# Substitutions in a nanobody against a Bacteroidota leucine-rich repeat protein

Target, a leucine-rich repeat (LRR) protein from Bacteroidota, or possibly one domain of it: MINSAEEFKRLRESESKSEYQRAFTEKASIEICYDILKKYPDLAFWVAQNKTIPIEILYILAEHKNAKVRCMVARKRKIDDFILDKLREDPDEAVRYVLICNTNLSNEKKKLIKTSDSVWLEKQLKEIVENTL

Starting nanobody (VHH): QVQLQESGGGSVQPGGSLTLSCAASGYTRNIVFTGWFRQAPGKENEGVAAIDIDGIIITYADSVKGRFTISRDNAKDTVYLRMNSLKPEDTAIYYCASDDSFIPPGGKYKYWGQGTQVTVSS

The site was largely helical. The binder's CDR1 lay against target R12, Y20, F45 and W46, CDR2 against target R75, R77 and C101 to T103, and CDR3 against target K68, Y97, V98 and W120. Numbering is sequential along each chain and follows no antibody scheme.

All structures and effects on binding were computed rather than measured. Each variant was compared with the template, the best design up to that point.

## I57V/P105L

Binder I57 in CDR2 rested against target R75, C101 and N102, and binder P105 in CDR3 against target Y97 and W120. The predicted effect was positive, and both substitutions entered the template. V57 let go of target N102 and L105 had no stable partner, but binder I56 gained a backbone-to-backbone hydrogen bond with target T103. The smaller valine may have let CDR2 settle closer, although neither substitution was tested alone.

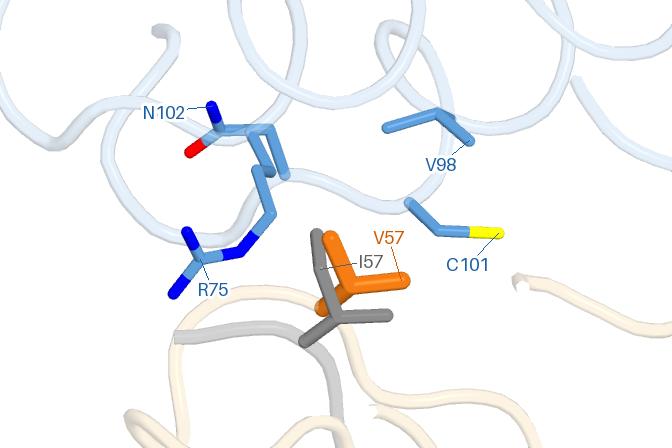
I57V, with the old side chain gray, the new one orange, and target R75, V98, C101 and N102 blue. Each close-up shows one of several predicted models, with close polar atoms joined by dashes; some don't hold up in repeat predictions, and the text doesn't count them.

## V32T/I58V/D100S

Binder V32 touched target F45, which binder D100 only grazed; binder I58 met target T103 and hydrogen-bonded to target C101 through the backbone. With a neutral predicted effect, the template stood. T32 hydrogen-bonded to target Q49, V58 lacked the C101 bond, and S100 stayed peripheral. Gains and losses may have cancelled.

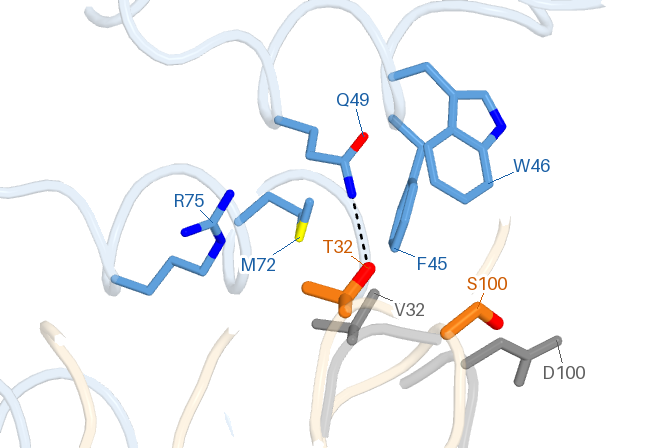
V32T and D100S with target F45, W46, Q49 and M72.

## D54L

Binder D54 in CDR2 formed a salt bridge with target R75. Leucine had a strongly negative predicted effect and was dropped. The variant could not be placed reliably on the target, suggesting that this basic patch needed a carboxylate that a similarly sized hydrocarbon could not replace.

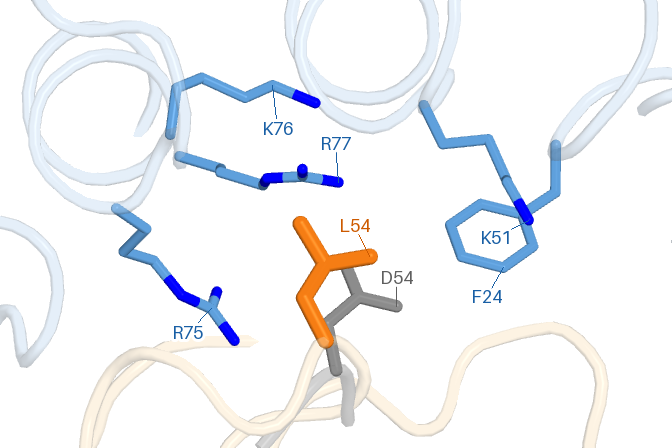
D54L with target F24, K51, R75, K76 and R77.

## D52L

Binder D52 also paired with target R75. The predicted effect was strongly negative, leaving the template unchanged. No dependable binding arrangement emerged, probably because leucine could neither balance the arginine's charge nor accept its hydrogen bonds.

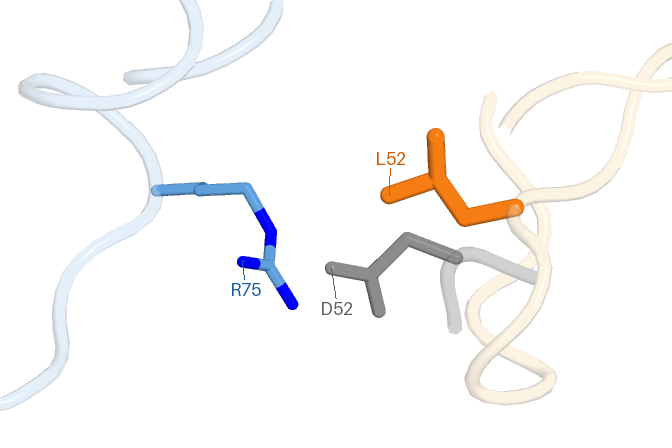
D52L beside target R75.

## G55N/I56W

Binder G55 skimmed target T103, while binder I56 lay against target R77 and N102 and made backbone hydrogen bonds to T103. The pair was discarded for its negative predicted effect. N55 found no lasting contact; W56 touched target R75, R77, N102 and T103 but lacked the hydrogen bonds. Either the bulky indole or the loss of glycine's flexibility may have displaced the turn.

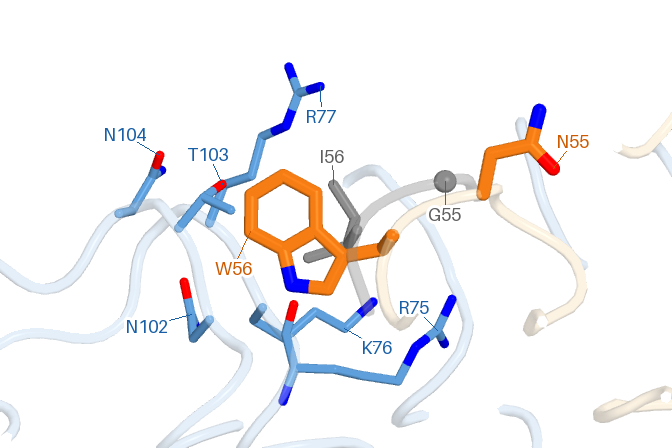
G55N and I56W with target R75, R77, N102 and T103.

## Y27I/I53K/I58W

Binder Y27 brushed target E15, binder I53 brushed target Q49 and R75, and binder I58 held its backbone bond to target C101. Together the substitutions had a strongly negative predicted effect, and none was kept. I27 remained marginal, K53 reached target F24, and W58 met target R75, V98 and C101. CDR2's backbone bonds to target C101 and T103 disappeared. Tryptophan's bulk or a lysine near the basic patch could have been responsible.

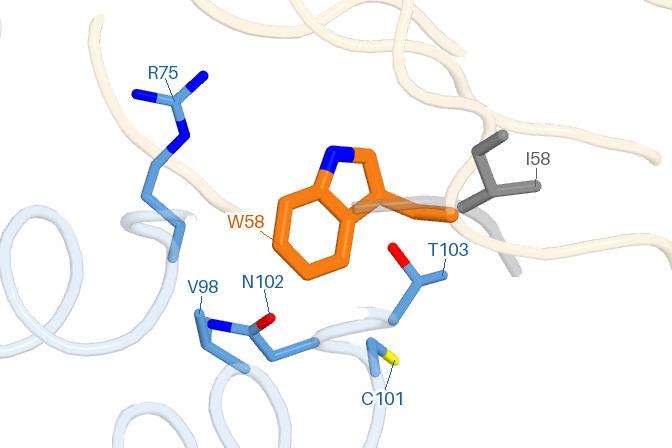
I58W with target R75, V98, C101 and T103.

## I103Y

Binder I103 in CDR3 had no consistent contact with the target. Tyrosine gave a positive predicted effect and joined the template. It lay against target A94, Y97 and W120, while neighbouring binder F102 gained target F45, K68 and C71 and lost R75. The longer aromatic side chain apparently reached surface that isoleucine had left uncovered.

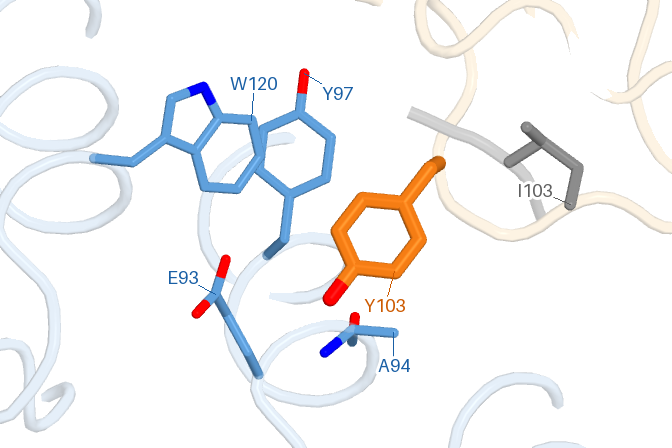
I103Y with target E93, A94, Y97 and W120.

## Y27N

In this template, binder Y27 hydrogen-bonded to the backbone of target S14 and leaned on target E15 and Y20. The predicted effect was positive, so asparagine was carried forward. N27 only grazed those residues, and binder R29 lost a hydrogen bond to the backbone of target R12. The contacts did not explain the gain.

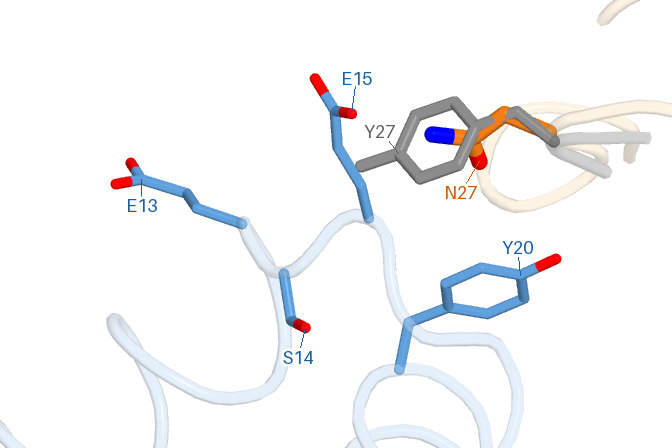
Y27N with target E13, S14, E15 and Y20.

## D52R

Binder D52 was still salt-bridged to target R75. Reversing its charge produced a strongly negative predicted effect, and aspartate stayed. The variant had no trustworthy placement, plausibly because repulsion between arginines had replaced an attraction.

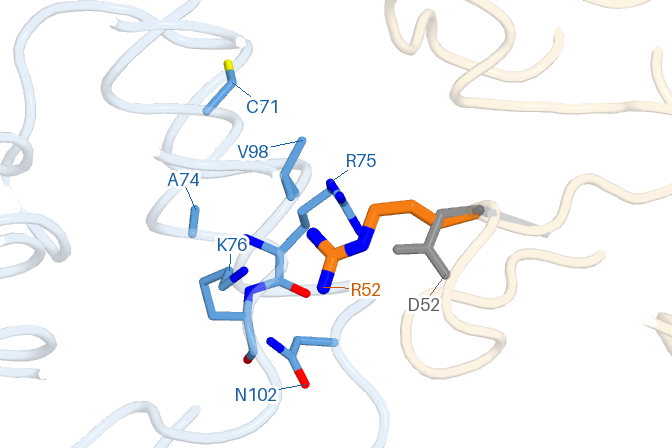
D52R laid onto the earlier design's pose, with target C71, R75, V98 and N102.

## I53L/I56L/Y103W

Binder I53 lightly touched target Q49 and R75, and binder I56 held target R77 and T103. Binder Y103 hydrogen-bonded to target E93 and contacted target A94 and W120. The predicted effect proved strongly negative, and the template was retained. L53 settled against Q49, but L56 lost the backbone bonds to T103 and W103 merely skimmed A94. Weakening CDR2 and CDR3 together probably accounted for the drop.

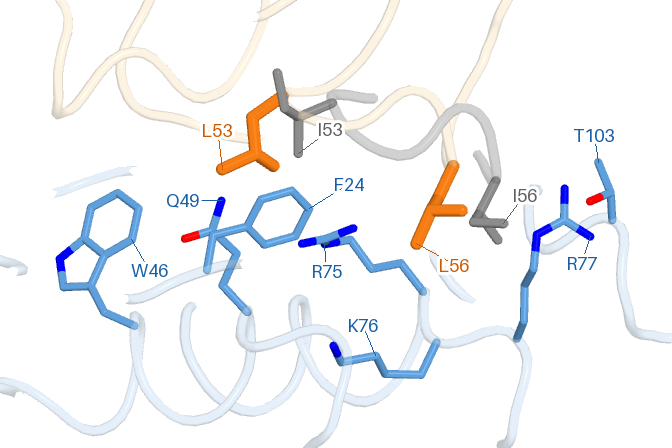
I53L and I56L with target Q49, R75, R77 and T103.

## R29Q

Binder R29 lay against target R12 and Y20, despite sharing R12's charge, and hydrogen-bonded to the backbone of target S14. Glutamine was negative in its predicted effect and was not adopted. Q29 kept the packing and a backbone bond to R12 but lost the S14 bond. Giving up that bond without gaining another may have outweighed the relief of repulsion.

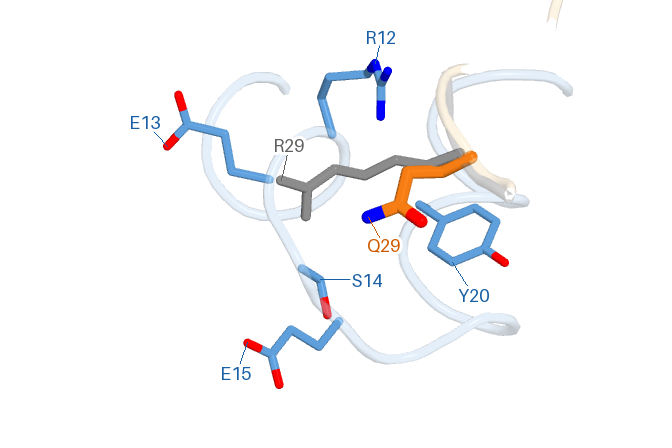
R29Q with target R12, S14 and Y20.

## R29S/I56V

Binder R29 contacted target R12, S14 and Y20, and binder I56 contacted target R77 and T103. The predicted effect was neutral, so the template remained. S29 lost the S14 bond but added a hydrogen bond to R12, perhaps in compensation. V56 preserved the backbone bonds to T103, suggesting that a β-branched side chain suited this position.

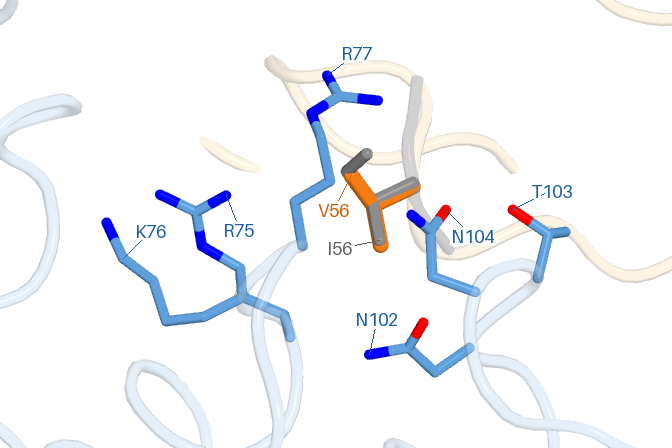
I56V with target R75, R77, N102 and T103.

## N27S

Binder N27 made only glancing contact with target S14, E15 and Y20. Serine had essentially no predicted effect and was not taken up. S27 brushed E15 and Y20, so one loosely engaged polar residue seemed to serve as well as the other.

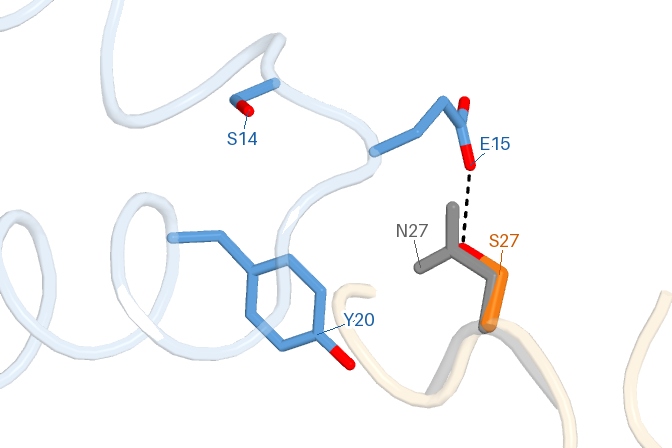
N27S with target S14, E15 and Y20.

## N27T/N30D/D99Q

Binder N27 sat loosely near target E15, binder N30 hydrogen-bonded to target R12 and touched target W46, and binder D99 had no regular partner. A positive predicted effect made this variant the template. T27 rested on E15, D30 formed a salt bridge with R12, and Q99 remained unengaged. Binder D54 also gained a bridge to target K51, while binder I58 lost its backbone bond to target C101. The new charge pairs were a plausible cause, but no substitution was isolated.

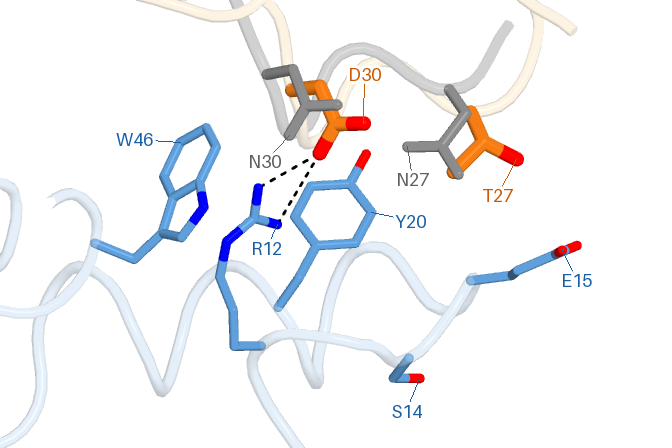
N27T and N30D with target R12, E15, Y20 and W46.

## T27N/G107T

Binder T27 contacted target E15, whereas binder G107 in CDR3 had no persistent contact. The predicted effect was strongly negative, and both substitutions were rejected. N27 only grazed E15, T107 gained no partner, and binder V32 and S101 lost target M72 and F45, respectively. The loops may have shifted, though these modest changes hardly explained so large a drop.

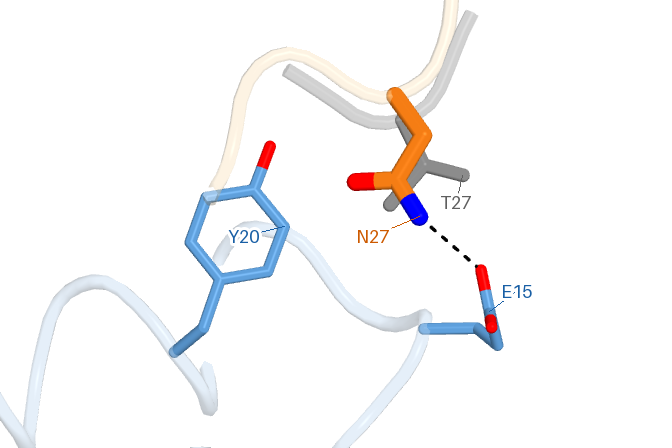
T27N with target E15 and Y20.

## Y103F

Binder Y103 now sat among target K68, C71, D92 and A94, hydrogen-bonding to D92. Removing its hydroxyl had a negative predicted effect, so tyrosine stayed. F103 held no stable contact, which suggested that the hydrogen bond had anchored the ring.

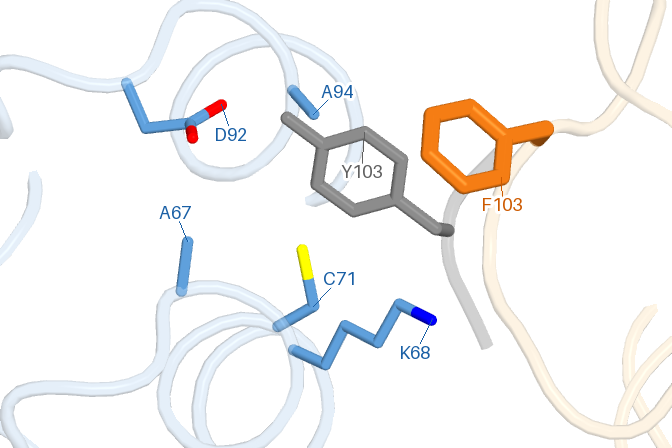
Y103F with target K68, C71, D92 and A94.

## G55T/T59I/G107T

Binder G55 brushed target T103, binder T59 lay against target Y97 and C101, and binder G107 was unengaged. The predicted effect came out neutral, and the template was kept. Each new residue behaved like its predecessor, with I59 covering the same surface. Neither glycine appeared indispensable, at least in this combination.

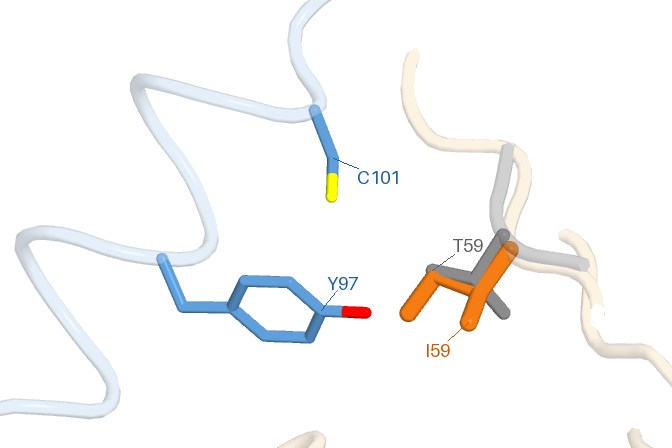
T59I with target Y97 and C101.

## T27N/T28L/T59I

Binder T27 touched target E15, binder T28 hydrogen-bonded to target Y20, and binder T59 met target Y97 and C101. This combination had a negative predicted effect and was set aside. N27 loosened from E15, L28 bonded to Y20 through its backbone, and I59 kept threonine's partners. Since T59I had been tolerated in another combination, the CDR1 substitutions were the likelier cause. As in T27N/G107T, binder V32 and S101 lost target M72 and F45.

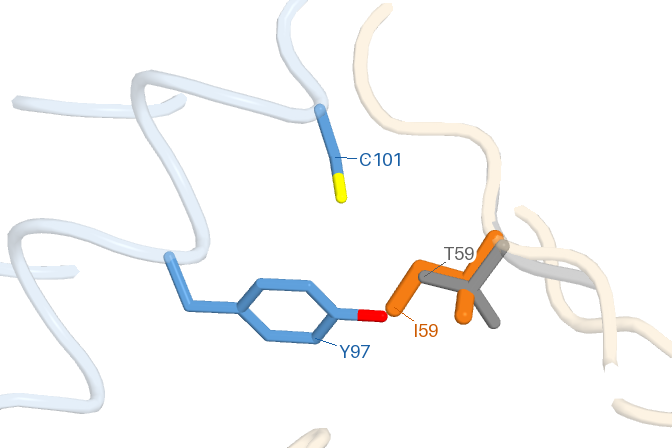
T59I beside target Y97 and C101.

## The resulting design

The best design carried N27T/N30D/D99Q on top of the earlier accepted substitutions, amounting to Y27T/N30D/I57V/D99Q/I103Y/P105L. Relative to the start, the predicted effect was strongly positive, and the interface was modelled with confidence.

Final sequence: QVQLQESGGGSVQPGGSLTLSCAASGTTRDIVFTGWFRQAPGKENEGVAAIDIDGIVITYADSVKGRFTISRDNAKDTVYLRMNSLKPEDTAIYYCASQDSFYPLGGKYKYWGQGTQVTVSS

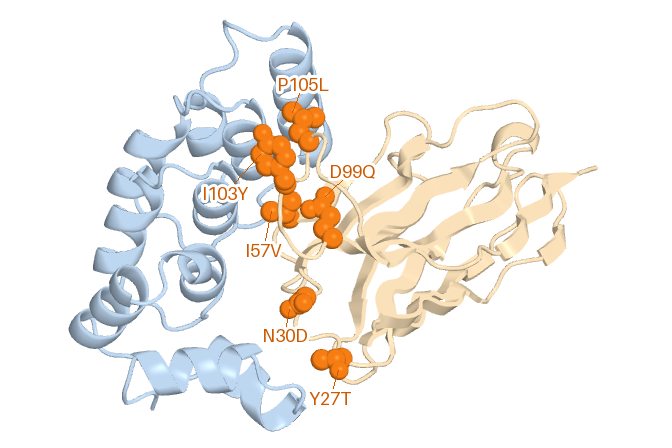
The whole final complex, with the target pale blue, the binder pale orange, and side chains that differ from the start as orange spheres.

## What the target wanted from a binder

The predictions most clearly favored aspartates at binder positions 52 and 54, both facing target R75, with D54 also reaching target K51. Beside them, a β-branched isoleucine or valine at binder 56 preserved backbone pairing with target T103.

In CDR3 they favored tyrosine at binder 103, offering a ring for packing and a hydroxyl for target D92 or E93. Binder F102, P104 and L105 covered a largely hydrophobic surface including target F45, M72, Y97, V98 and W120, though none was varied alone. In CDR1 the favored design had compact polar residues: T27 against target E15, T28 bonded to target Y20, and D30 paired with target R12. Evidence for those came from combined substitutions.

The predictions argued against leucine at binder 52 or 54, arginine at 52, glutamine at 29 and phenylalanine at 103. They also disfavored combinations that put tryptophan at binder 56, 58 or 103, or leucine at 56, all of which broke CDR2's backbone hydrogen bonds to the target.